# A two-helix minibinder against MoaE

A tyrosine on a loop of the target is touched by both helices of a 64-residue minibinder. The target is MoaE, a molybdenum cofactor biosynthesis protein from Staphylococcaceae. All structures and binding outcomes here are computational estimates, and none has been measured.

Target sequence: MGTYEIIDQPIDVQKYDQLLMTKHGAKVIFTGHVREWTFGHQTSYLEYEAYIDMATKQLEMIGEEVQQKFKGVDVSIVHRIGRLDLTDIAVLIITVSPHRKDCYNANEYVIERIKEVVTIWKKEVYADGEHWVLGQNQYRGEEE

Starting binder: MRYREYFEKHREEYEAAQEVMRKYRVGGDDWDDPEESGLTFEEYDRIYEERRERMRELKKKFKQ

That tyrosine is target Tyr51. The binder's first helix also lies along the target helix bearing Met54 and Lys57, its connecting loop reaches target Val91 and Lys115, and its second helix spans target Phe39 and Trp121. Each variant carries one binder mutation and is compared with the working design, the best found up to that point.

## The first helix

Following Tyr3→Ala, the binder is predicted to bind more weakly. The tyrosine lies across target Lys57, Glu60, Met61 and Glu64, hydrogen-bonding to the last. Alanine still touches Glu60 and Met61 and bonds to Glu64 through its backbone, but the binder shifts, and its Tyr6 leaves target Asp53 and Met54. The cost may therefore extend beyond the mutated position.

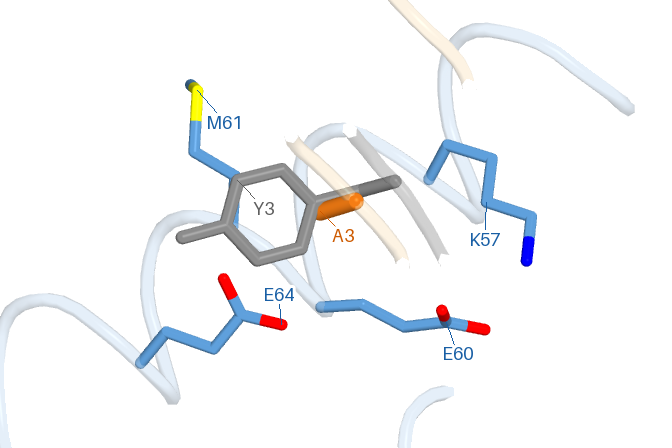
Tyr3→Ala beside target Lys57, Glu60, Met61 and Glu64, with the old side chain gray, the new one orange and target residues blue. Only one of the repeated predictions is pictured each time, with dashes for its possible hydrogen bonds; the discussion ignores those that don't recur across predictions.

According to the model, Tyr6→Ser likely has little effect on binding. Serine keeps the contact with target Lys57 but gives up Asp53 and Met54. Binder Arg2 gains a salt bridge to target Glu64 and binder Tyr3 moves toward target Gln58, which may compensate.

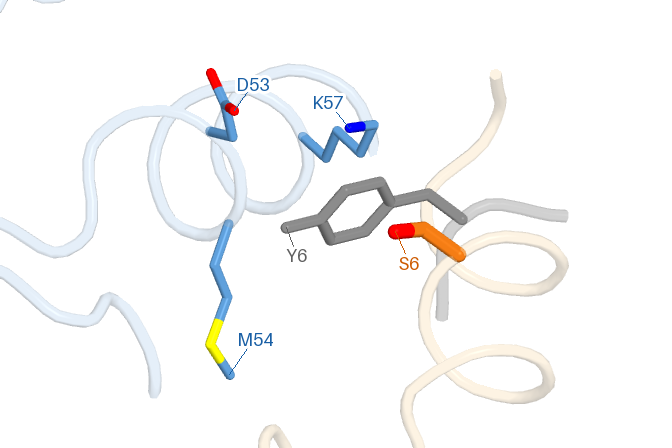
Tyr6→Ser beside target Asp53, Met54 and Lys57.

## The second helix and the approach to it

If Phe41→Leu is made, the working design is expected to remain the better binder. Both side chains touch target Phe39, His41 and Tyr126. Since the partners are unchanged, shape may be the issue: a flat ring plausibly fits this aromatic cluster better than a branched chain does.

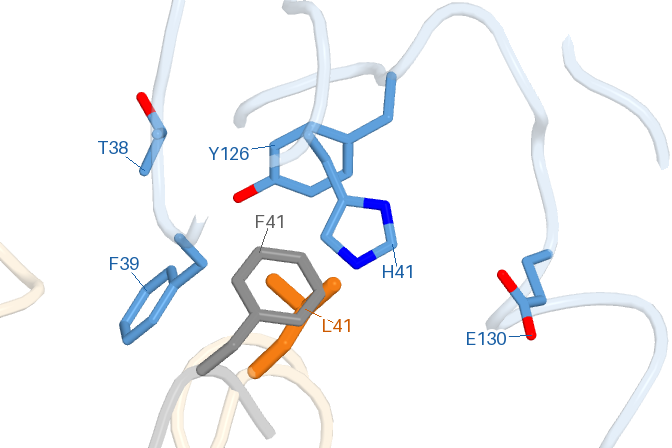
Phe41→Leu among target Phe39, His41 and Tyr126.

With Lys59→Tyr in place, the binder roughly matches the working design in predicted affinity. Position 59 loses its hydrogen bonds to target Ala50 and Tyr51 and its contact with Trp121. The new ring rests against target Tyr51, while binder Met55 reaches target Thr119, apparently an even trade.

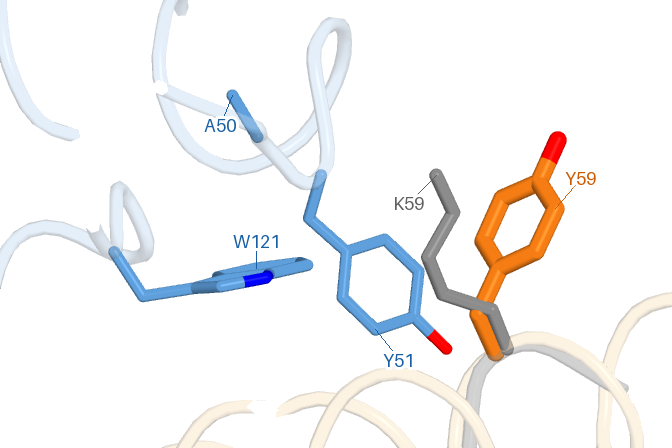
Lys59→Tyr near target Ala50, Tyr51 and Trp121.

Against the working design, the Arg56→Glu variant loses on predicted affinity. Arginine forms a salt bridge with target Glu49, whereas glutamate sets one negative charge beside another. Turning attraction into repulsion is the likely cause.

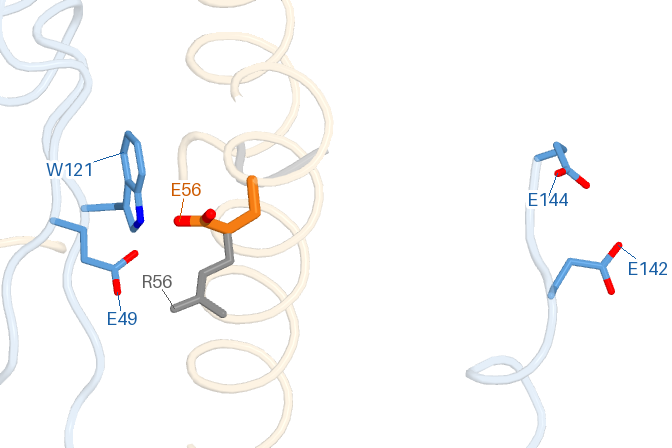
Arg56→Glu near target Glu49 and Trp121.

Following Pro34→Ser, modelled binding is weaker. Either residue at this loop position touches target Phe39, but with serine, binder Trp31 loses target Lys115 and binder Tyr44 loses target Thr38. Proline restricts the backbone, so it may help hold the loop in shape.

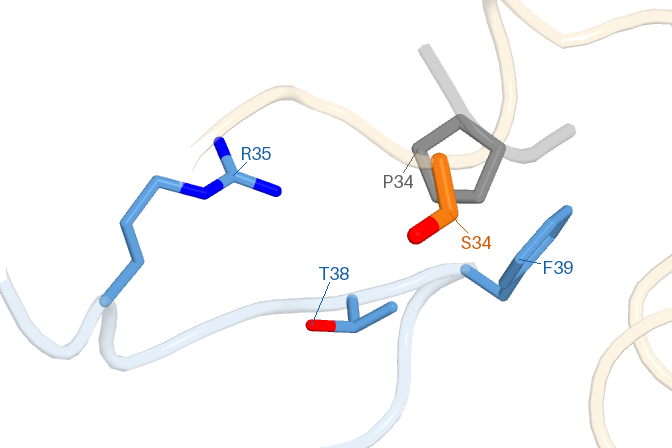
Pro34→Ser beside target Arg35, Thr38 and Phe39.

## Contacts around the rim

The model suggests that Tyr3→Asp diminishes binding. Aspartate forms a salt bridge with target Lys57 but abandons Glu60, Met61 and Glu64. The new charge pair seems a poor substitute, perhaps because the same target helix also carries those glutamates.

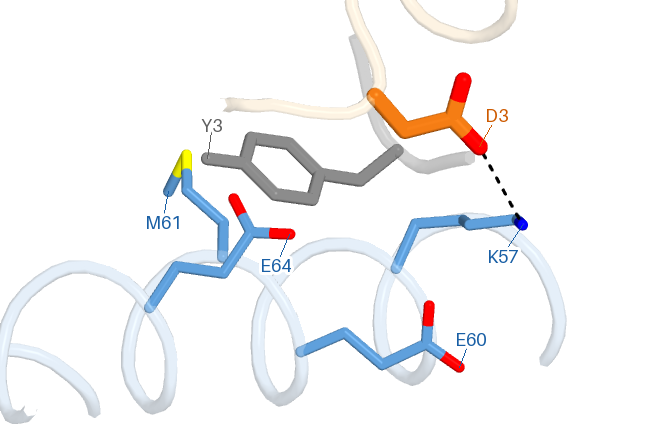
Tyr3→Asp near target Lys57, Glu60, Met61 and Glu64.

If Arg25→Trp is made in the loop, the variant is expected to bind about as well as the working design. Arginine only grazes target Lys115 and Glu116, while tryptophan settles against both. Binder Asp29 loses its close fit against target Lys115 and binder Asp30 its salt bridge to target Lys122, possibly cancelling the gain.

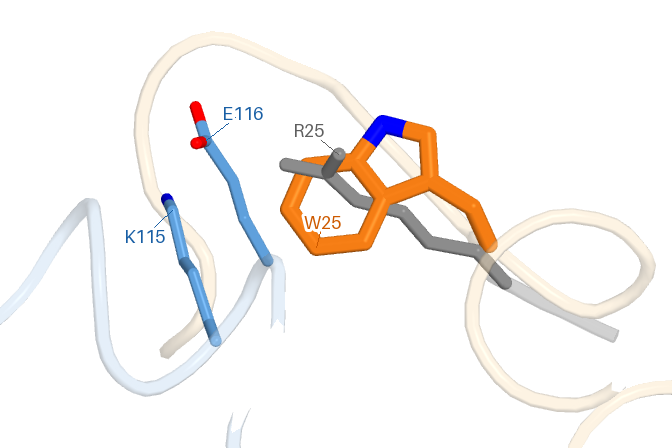
Arg25→Trp beside target Lys115 and Glu116.

With Phe41→Ala in place, the binder underperforms the working design in the prediction. The methyl group reaches target Phe39 but neither His41 nor Tyr126. As with leucine, the result suggests that this cluster prefers a ring.

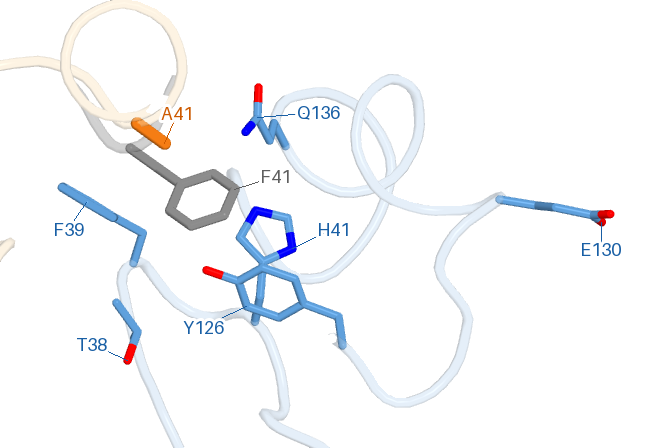
Phe41→Ala near target Phe39, His41 and Tyr126.

Against the working design, the Tyr3→Ser variant roughly ties on predicted affinity. Serine loses target Glu60 and Glu64 but touches Met61 and hydrogen-bonds to the backbone of Lys57. A large ring is thus dispensable here. Tyrosine and serine share an uncharged hydroxyl that alanine and aspartate lack, which may explain the pattern.

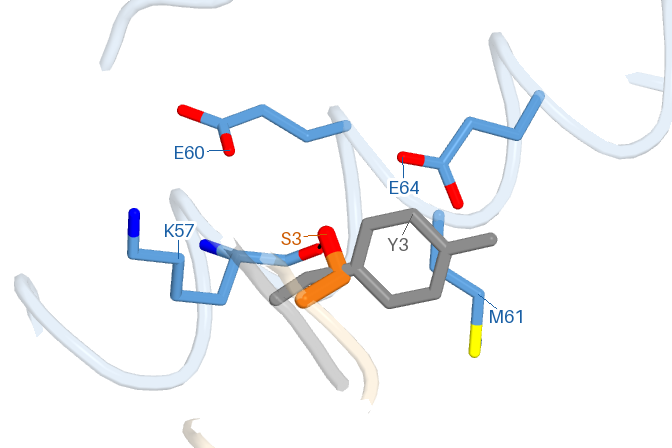
Tyr3→Ser near target Lys57, Glu60, Met61 and Glu64.

## The second helix opposite target Lys123

Following Glu49→Lys, the binder is predicted to bind more strongly. The binder's glutamate, distinct from target Glu49, only brushes target Lys123, and the lysine finds no lasting partner. Binder Trp31 also loses target Ile111. The contacts do not explain the gain, although longer-range electrostatics could contribute. This variant becomes the working design.

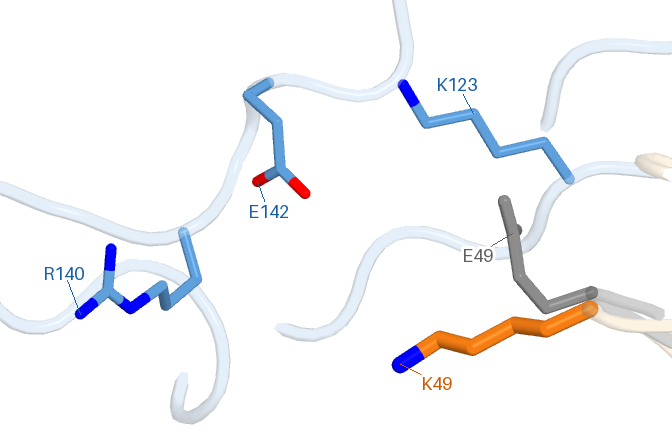
Binder Glu49→Lys near target Lys123, Arg140 and Glu142.

By the model's estimate, Arg52→Leu likely enhances binding. Arginine forms a salt bridge with target Glu49 and touches Trp121, but it also holds a positive charge close to target Lys123. Leucine gives up the first two interactions and lies against Lys123 without repulsion. Meanwhile, binder Met21 gains target Trp121, and binder Trp31 hydrogen-bonds to the backbone of target His33. Charge relief and these adjustments plausibly outweigh the lost bridge. The working design now carries Glu49→Lys + Arg52→Leu.

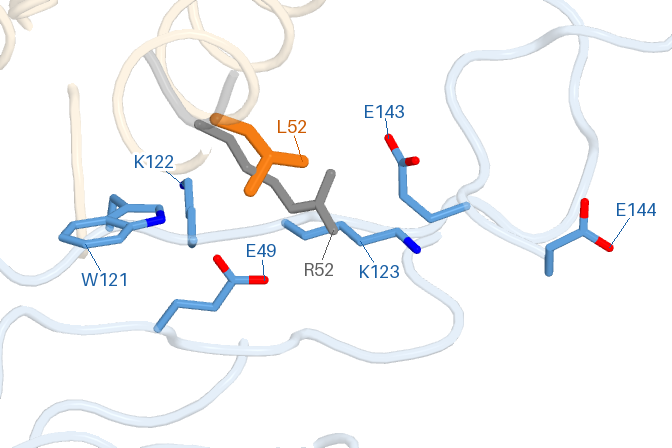
Arg52→Leu near target Glu49, Trp121, Lys122 and Lys123.

## The loop and its flanking helices

If Gly27→Lys is made, predicted binding stays about level with the working design. Neither residue keeps a contact with the target, so this loop position appears to have room for a long, charged side chain.

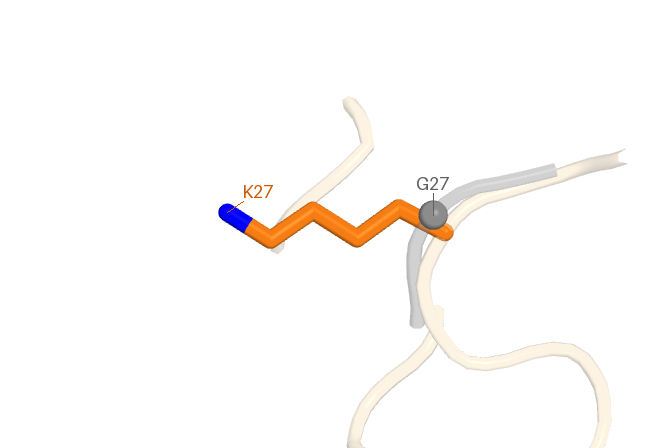
Gly27→Lys, with no target residue close enough to be drawn.

With Asp45→Gln in place, the binder falls behind the working design in computed affinity. Glutamine in the second helix lies against target Tyr126, which aspartate scarcely reaches. However, binder Met21 loses target Trp121 and binder Trp31 loses its bond to target His33. Other contacts form, so the cause is uncertain, but a closer local fit need not help the whole interface.

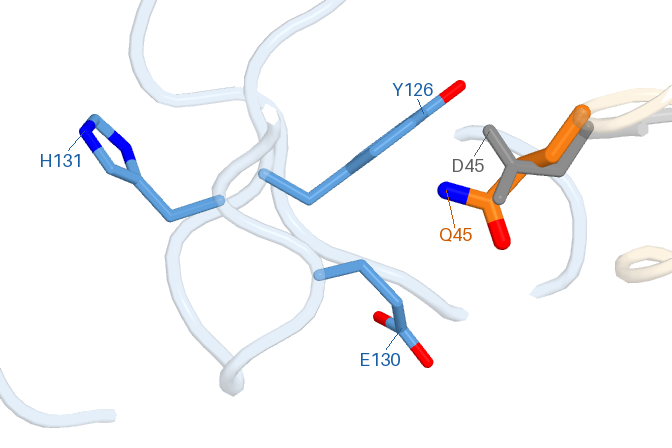
Asp45→Gln near target Tyr126, Glu130 and His131.

Against the working design, the Asp32→Gly variant loses on predicted affinity. In the working design, this aspartate forms a salt bridge with target Lys115 and a backbone hydrogen bond to target Arg35, despite lying near the negative Glu112. Glycine loses both bonds and may also loosen the loop.

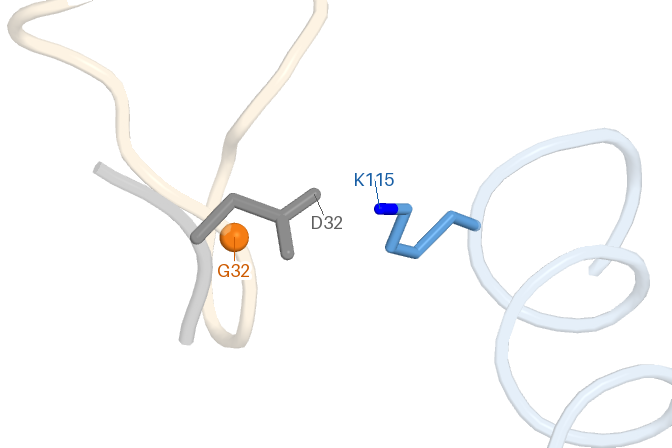
Asp32→Gly beside target Lys115.

Following Trp31→Phe, the binder is predicted to bind about as strongly as before. Phenylalanine cannot make tryptophan's hydrogen bond to the backbone of target His33, but it retains target Gly32, Val91 and Ile111 and adds Phe30 and Ala90. This largely nonpolar patch seems to accept either ring.

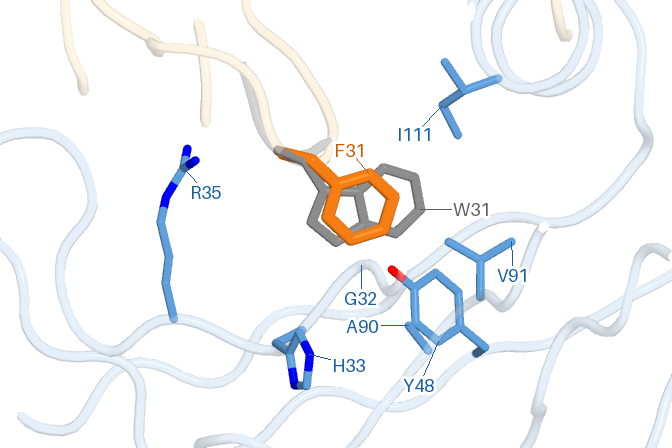
Trp31→Phe among target Gly32, His33, Ala90, Val91 and Ile111.

The model indicates that Glu13→Asp likely diminishes binding. Glutamate in the first helix lies against target Tyr51 and hydrogen-bonds to it. Aspartate, with the same charge but one methylene fewer, only skims it, and binder Met21 also leaves target Thr119 and Trp121. Reach appears to matter here.

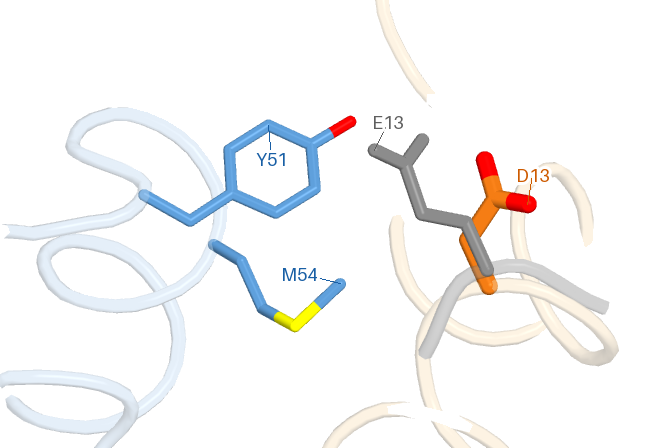
Glu13→Asp beside target Tyr51 and Met54.

If Phe41→Ser is made, the working design is expected to be the far better binder. Serine touches target Phe39 but loses His41 and Tyr126, and binder Asp30 loses its salt bridge to target Lys122. Small and polar, serine probably offers the aromatic cluster little of what phenylalanine supplies.

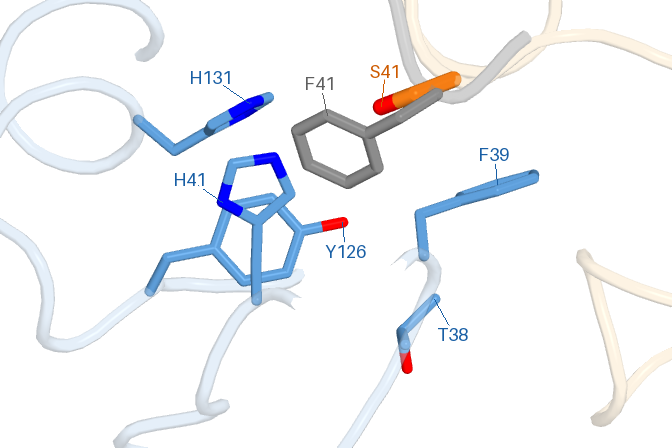
Phe41→Ser near target Phe39, His41 and Tyr126.

## The assembled interface

The best design overall carries Glu49→Lys + Arg52→Leu. It is predicted to bind far better than the starting binder, and its interface is modelled with confidence.

Final binder: MRYREYFEKHREEYEAAQEVMRKYRVGGDDWDDPEESGLTFEEYDRIYKERLERMRELKKKFKQ

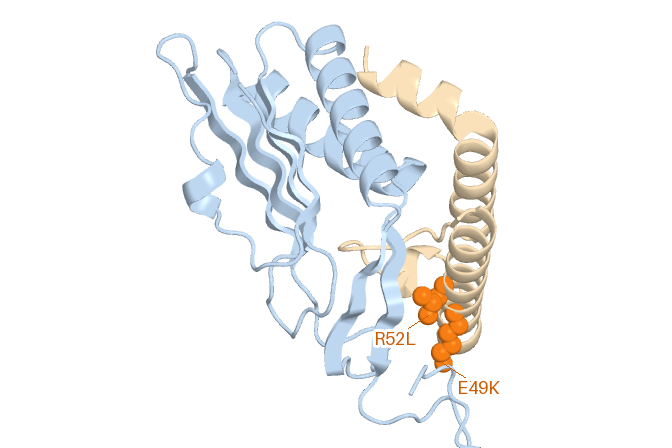
The final complex, with the target pale blue, the binder pale orange and the side chains that differ from the start as orange spheres.

## What MoaE wants from a binder

The predictions favor an aromatic ring at binder position 41, against target Phe39, His41 and Tyr126; leucine, alanine and especially serine fall short. Position 31 accepts tryptophan or phenylalanine against target Val91 and Ile111, and nearby position 34 prefers proline to serine. Position 13 needs glutamate's reach to target Tyr51, while position 3 accepts either tyrosine or serine.

Among the charged contacts, the predictions favor Arg56 opposite target Glu49 and Asp32 opposite target Lys115. Beside target Lys123, position 52 does better with nonpolar leucine than with arginine, and binder position 49 prefers lysine to glutamate for reasons the contacts leave open. Positions 6, 25, 27 and 59 tolerate the replacements tried.

The models argue against a negative charge at 56, alanine or aspartate at 3, glycine at 32 and glutamine at 45. An added contact or salt bridge is worth having only if the rest of the interface does not pay for it.